Side-chain swaps in a nanobody modelled against Hydroidolina LAMTOR5

The target was late endosomal/lysosomal adaptor and MAPK and MTOR activator 5 (LAMTOR5) from Hydroidolina: MESKFQAQLEKLMKQDSVTGVVCGDSSGLPLAACGIATHRHAGLVSAIANQASKIFPSLNEVPIICIEGEKTNLLIRSEDKMVLGIFKTKV

The starting binder was a 118-residue nanobody: EVQLVESGGGLVQPGGSLTLSCAASGFSVSPYSMAWYRQAPGKKRELVAGVYFFGRTEYMDSVKGRFTISRDNAKNSVYLQMNSLRAEDTAVYYCAARGVFTSKYDYWGQGTLVTVSS

This is the structural model for those sequences.
């Protein structure tokens, strides 16, 4: 196994409809990617999460971001000082 | 059926120790962040300790250094080791599970009573 992060993402991959998972640190450094997700997604996902946090000015609330595509949803969240993205089919 | 079942509560003297256990059935704890909450009579439920999906732990200030949360994914269980117990730790303790992409805890146990009294 490549890393502890890779093994953890593979657990998320087992959930229904999940086609990809990526995580990066708070700066967007890629830590792991599975399925259709790549390391390039880590920086993009981190940037989206950072901007979304500014909508909740107290910063005591961590948003969950949903980007709805035609066939795929992308869910993004910060947790444990990391940023995660999960790609799910819509059907 | 999905369940979290706490055990290990009881009566203990100040300075004593207890280990609480939380066994999950009907789902795997592996992709979840897990936590212990407590509620004393007349007070709101409060976070005691949590273990995040990636393994980082957090503790309320008053229990740091005395309590340790751990998880055993192979046994589908979460534990709270409580040392140096004080009367203020008296409460019903609840185990809870939250998915990474949810804002609220999906599953809660029934609670186990811990009483610290001389």

The site comprised a target helix bearing F5, Q8, K11 and L12, strands bearing the nonpolar C23, L75, M82, L84 and I86 alongside the charged R77, E79 and K88, and a loop containing D80 and K81. Numbering is sequential along each chain and follows no antibody scheme. All structures and changes in binding described here were computed, not measured. Each candidate carried one swap and was compared with the template, the best design up to that point.

The first swap considered was R56K in CDR2, which was predicted to worsen binding. The arginine had packed against target D80 and formed a salt bridge with it, despite lying near target K81. The lysine variant could not be placed reliably, so it was only an inference that arginine's longer reach or broader head mattered beyond its charge.

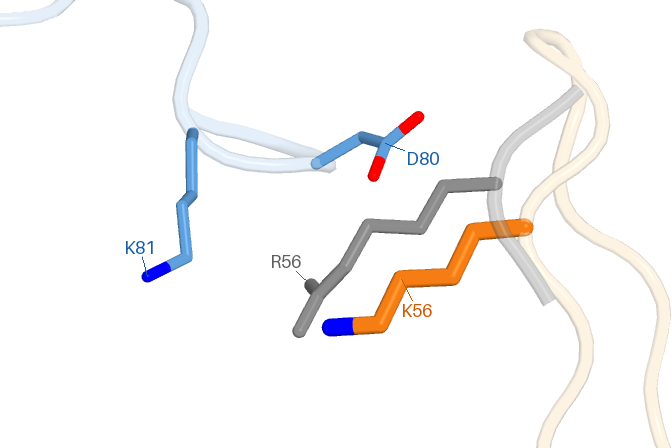
R56K beside target D80 and K81, with the old side chain in gray, the new one in orange and target residues in blue. Each close-up shows one of several predicted models, with close polar atoms joined by dashes; a bond that most other predictions lack is treated as absent in the text.

Checked in silico, R98N in CDR3 looked like a large downgrade. R98 had formed a salt bridge with target E79 while sitting close to target R77. No dependable structure emerged for the variant, but a short, neutral amide could not have kept that charge pair.

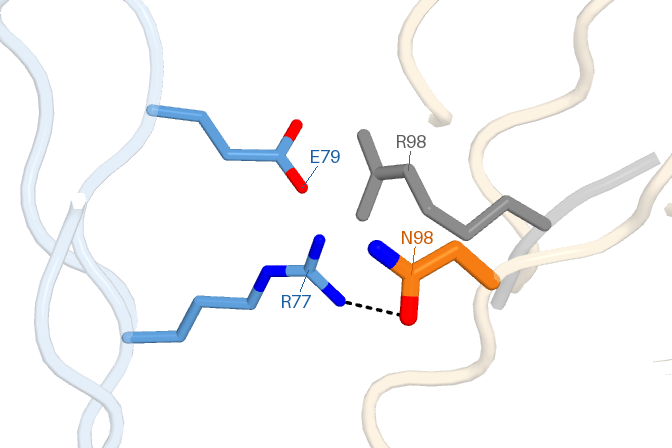
R98N with target R77 and E79.

The model returned essentially unaltered binding for F53L in CDR2, and the template was kept. Phenylalanine had rested on target Q8 and L12, with a backbone hydrogen bond to Q8; leucine lay against Q8 and E79 and moved that bond to E79. Binder S30 and G99 gained backbone bonds and V100 reached target L12, while binder F101 lost some packing. These shifts may have cancelled out.

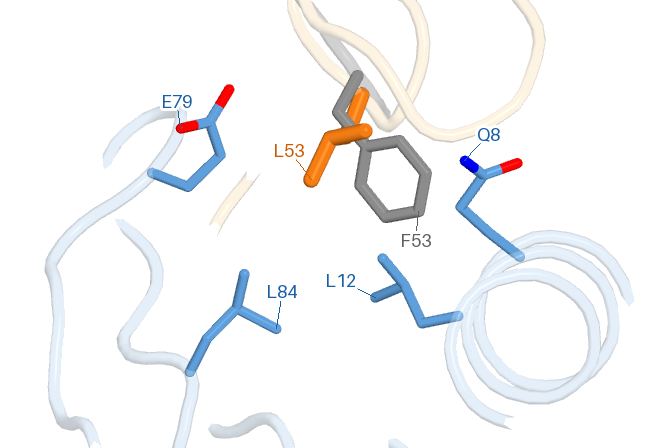
F53L among target Q8, L12, E79 and L84.

Next considered was Y52D in CDR2, which was expected to weaken binding. The tyrosine had lain against target E79 and D80. The variant's placement was uncertain, but repulsion between the new carboxylate and those two acids was a plausible cause.

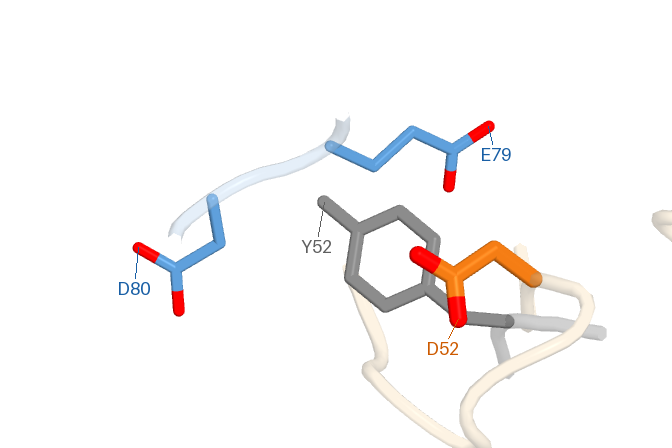
Y52D next to target E79 and D80.

In a computational check, G55R in CDR2 appeared to be a downgrade. Glycine had only grazed target D80, and the arginine variant gave no trustworthy pose. The contacts did not explain the result, although the loop may have depended on glycine's small size or backbone freedom.

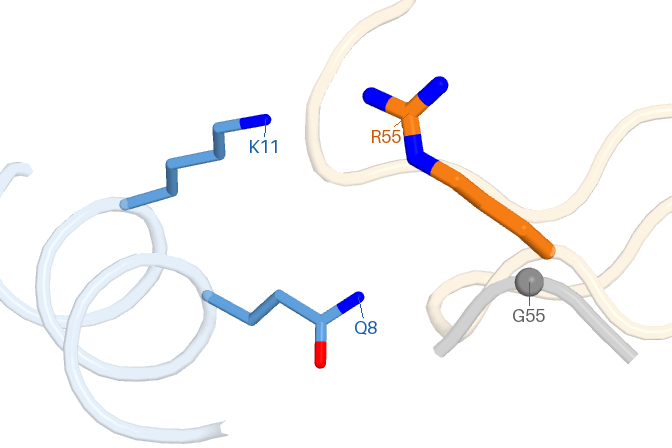
G55R with target Q8 and K11.

Model output for T102S in CDR3 showed about the same binding, so threonine stayed. Both residues made a backbone hydrogen bond to target R77, suggesting that threonine's extra methyl group contributed little.

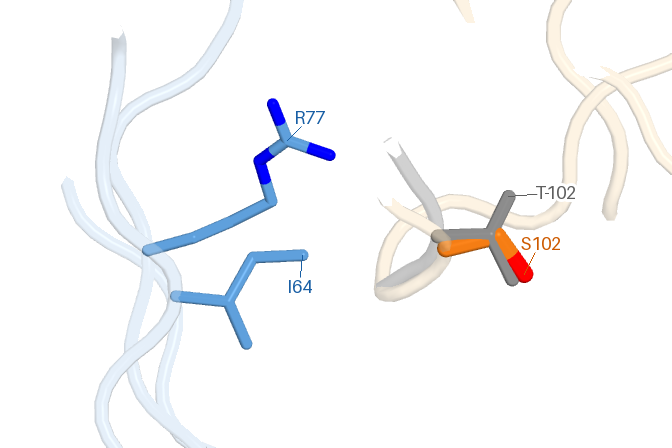
T102S near target I64 and R77.

The next candidate, P31I in CDR1, was predicted to improve binding and became the template. Proline had made only glancing contact with target L12 and Q15, whereas isoleucine packed against both and against K11. New backbone hydrogen bonds joined binder S30, F53 and G99 to target Q8, E79 and R77, respectively, although binder F54 and F101 shed some packing. A branched aliphatic side chain on a less constrained backbone probably fitted the helix more closely.

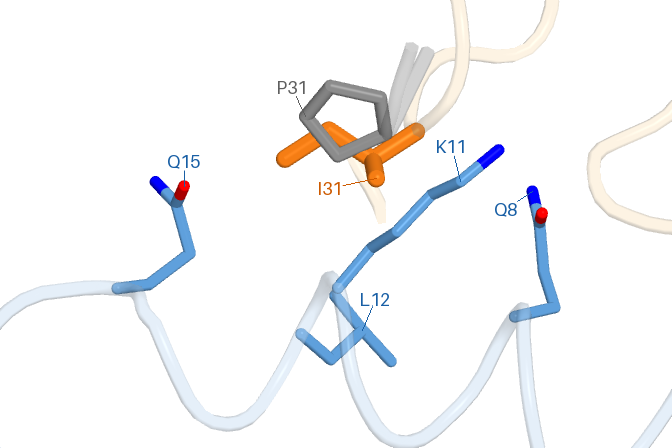
P31I alongside target Q8, K11, L12 and Q15.

Examined in silico, F101E in CDR3 looked like an upgrade and was carried forward. Phenylalanine had contacted target V18, L75, I86 and K88. Glutamate kept the packing against L75 and K88 and added a salt bridge to the lysine, which apparently outweighed the lost nonpolar contact.

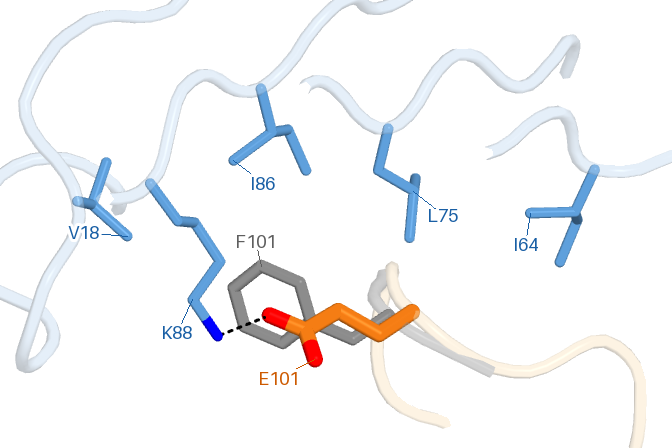
F101E among target V18, I64, L75, I86 and K88.

For S33H in CDR1, the model indicated severely impaired binding. Serine had hydrogen-bonded to target E79, while histidine held no stable contact, and binder F53 came away from target L84. Poor accommodation of the ring may have mattered more than the lost bond itself.

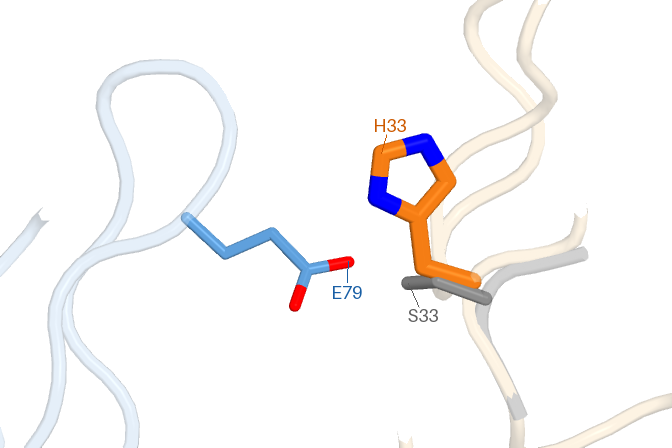
S33H with target E79.

Y52G, considered next, was predicted to improve binding greatly and entered the template. Tyrosine's packing against target E79 and D80 gave way to a faint contact with D80. In exchange, binder F53 and F54 both packed against target E79, and F54 gained a backbone bond to D80. The hydrogen bonds from binder S33 and F53 to target E79 were lost, as was the salt bridge from binder R56 to D80. Removing the ring without adding aspartate's charge probably let CDR2 settle closer to this acidic stretch.

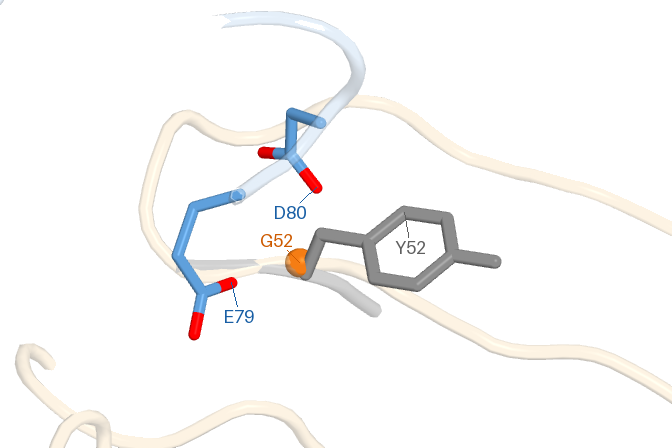
Y52G beside target E79 and D80.

An in silico check marked T102W as a large downgrade. Tryptophan leaned on target L75 but lacked threonine's backbone bond to R77. Binder E101 lost its own contact with L75, although V100 gained one with target E79. Since serine had been tolerated, the bulky indole seemed to have pushed CDR3 out of position.

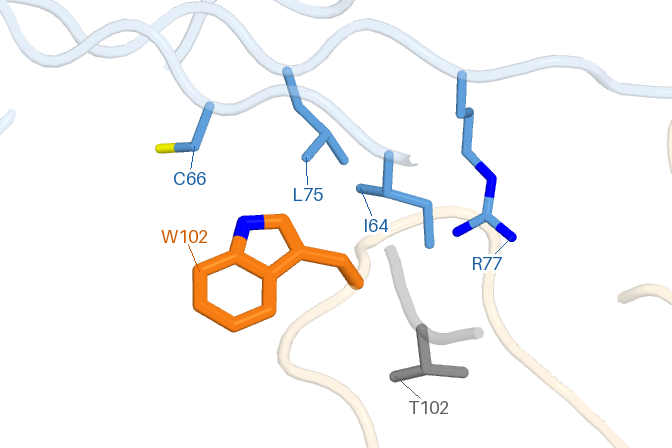
T102W among target I64, C66, L75 and R77.

Modelled binding was about unchanged for S33N, and the template retained serine. That serine no longer had a persistent target contact. Asparagine restored a hydrogen bond to target E79, and packing against E79 passed from binder F53 to V100. The bond thus appeared to offer little net benefit in this template.

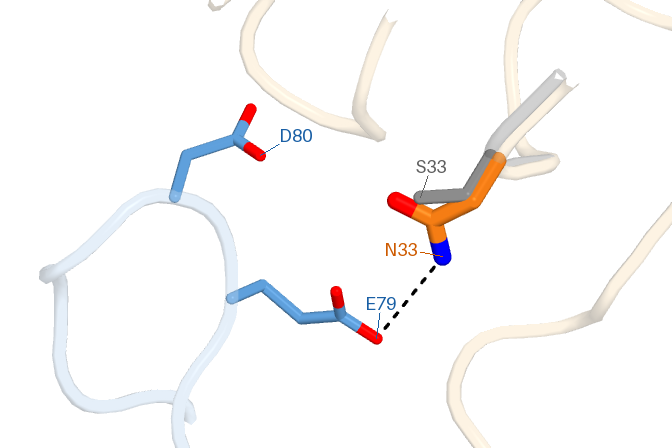
S33N near target E79 and D80.

The following candidate, I31W, was expected to bind much more weakly. Isoleucine had touched target K11 and Q15, but tryptophan kept only K11. Binder F53 and V100 also lost their packing against target L84 and I86, respectively. New hydrogen bonds from binder S30 to target K11 and from F53 to E79 apparently could not offset the looser nonpolar fit.

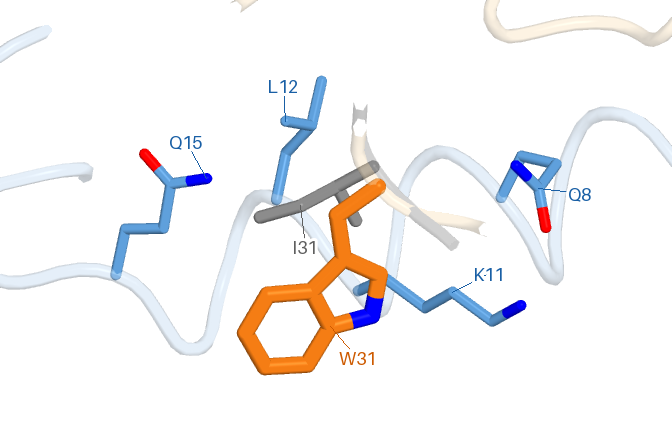
I31W alongside target Q8, K11, L12 and Q15.

Checked computationally, V100G in CDR3 looked like a steep downgrade. Valine had nestled against target L12, L84 and I86 and made a backbone bond to R77. The glycine variant could not be positioned with confidence, but removing the side chain presumably left that hydrophobic patch unfilled.

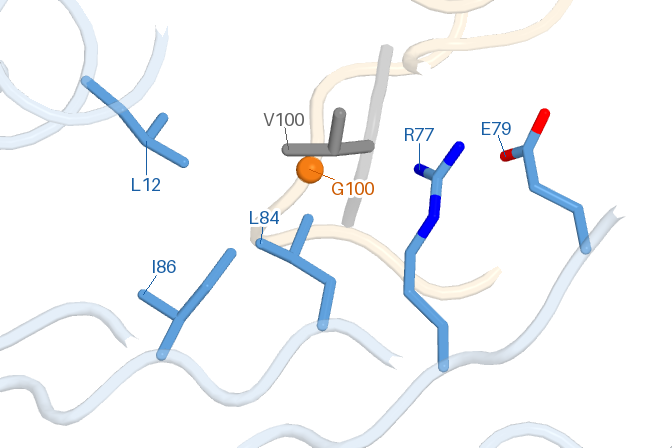
V100G among target L12, R77, E79, L84 and I86.

The model reported impaired binding for I31Y. Like tryptophan, tyrosine kept target K11 but lost Q15, and the contacts of binder F53 with target L84 and of V100 with I86 again disappeared. Binder S30 also lost its backbone bond to target Q8, while F53 gained one to E79. The shared pattern suggested that large aromatics fitted poorly here.

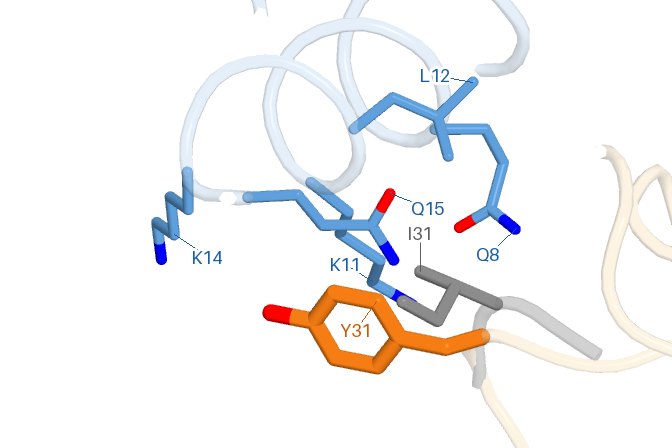
I31Y with target Q8, K11, L12, K14 and Q15.

Also considered was V100D, which was predicted to worsen binding sharply. No reliable pose was obtained. Aspartate is close to valine in size, but it would have set a charge against target L12, L84 and I86, probably sacrificing the nonpolar packing that valine supplied.

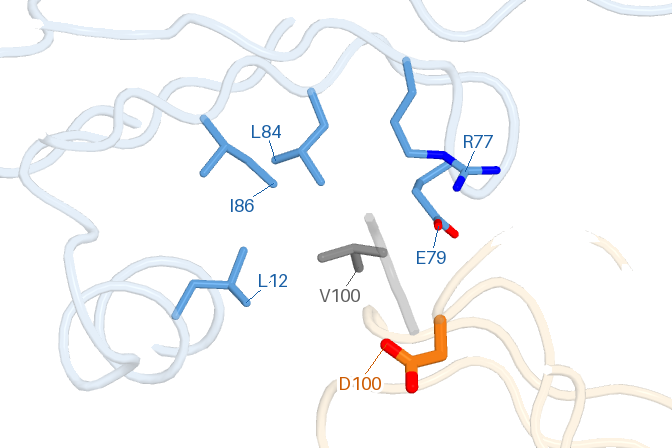
V100D laid onto the template's pose, with target L12, R77, E79, L84 and I86.

The best design combined P31I, Y52G and F101E, had a confidently modelled interface, and was predicted to bind far better than the start. Its sequence was: EVQLVESGGGLVQPGGSLTLSCAASGFSVSIYSMAWYRQAPGKKRELVAGVGFFGRTEYMDSVKGRFTISRDNAKNSVYLQMNSLRAEDTAVYYCAARGVETSKYDYWGQGTLVTVSS

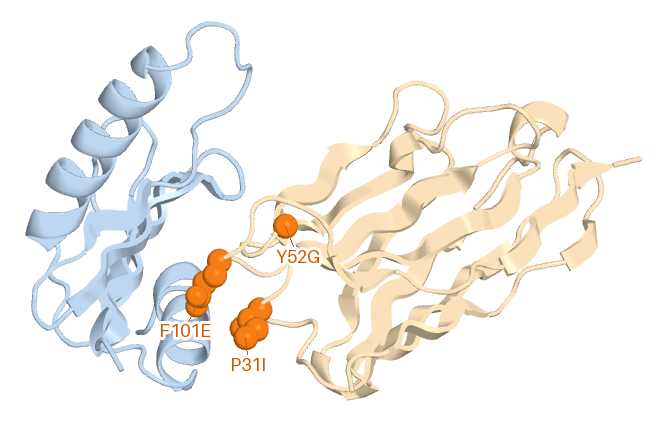
The whole final complex, with the target in pale blue, the binder in pale orange and side chains that differ from the start as orange spheres.

Overall, the predictions favored a nonpolar core in which binder F53, F54 and V100 covered the target's helix and neighbouring strands. Position 100 appeared to need a hydrophobic side chain such as valine, position 53 accepted leucine in the starting design, and F54 was never varied. Around this core, they favored isoleucine at binder position 31 against target K11 and Q15, arginine at 56 beside target D80, arginine at 98 paired with target E79, and glutamate at 101 paired with target K88.

The predictions also favored compact residues at several binder positions: glycine at 52 and 55, where CDR2 made backbone bonds to target D80, serine or asparagine at 33, and threonine or serine at 102, preserving the backbone bond to target R77. They argued against large aromatics at binder positions 31 and 102, histidine at 33, aspartate at 52 or 100, arginine at 55, lysine at 56, asparagine at 98 and glycine at 100.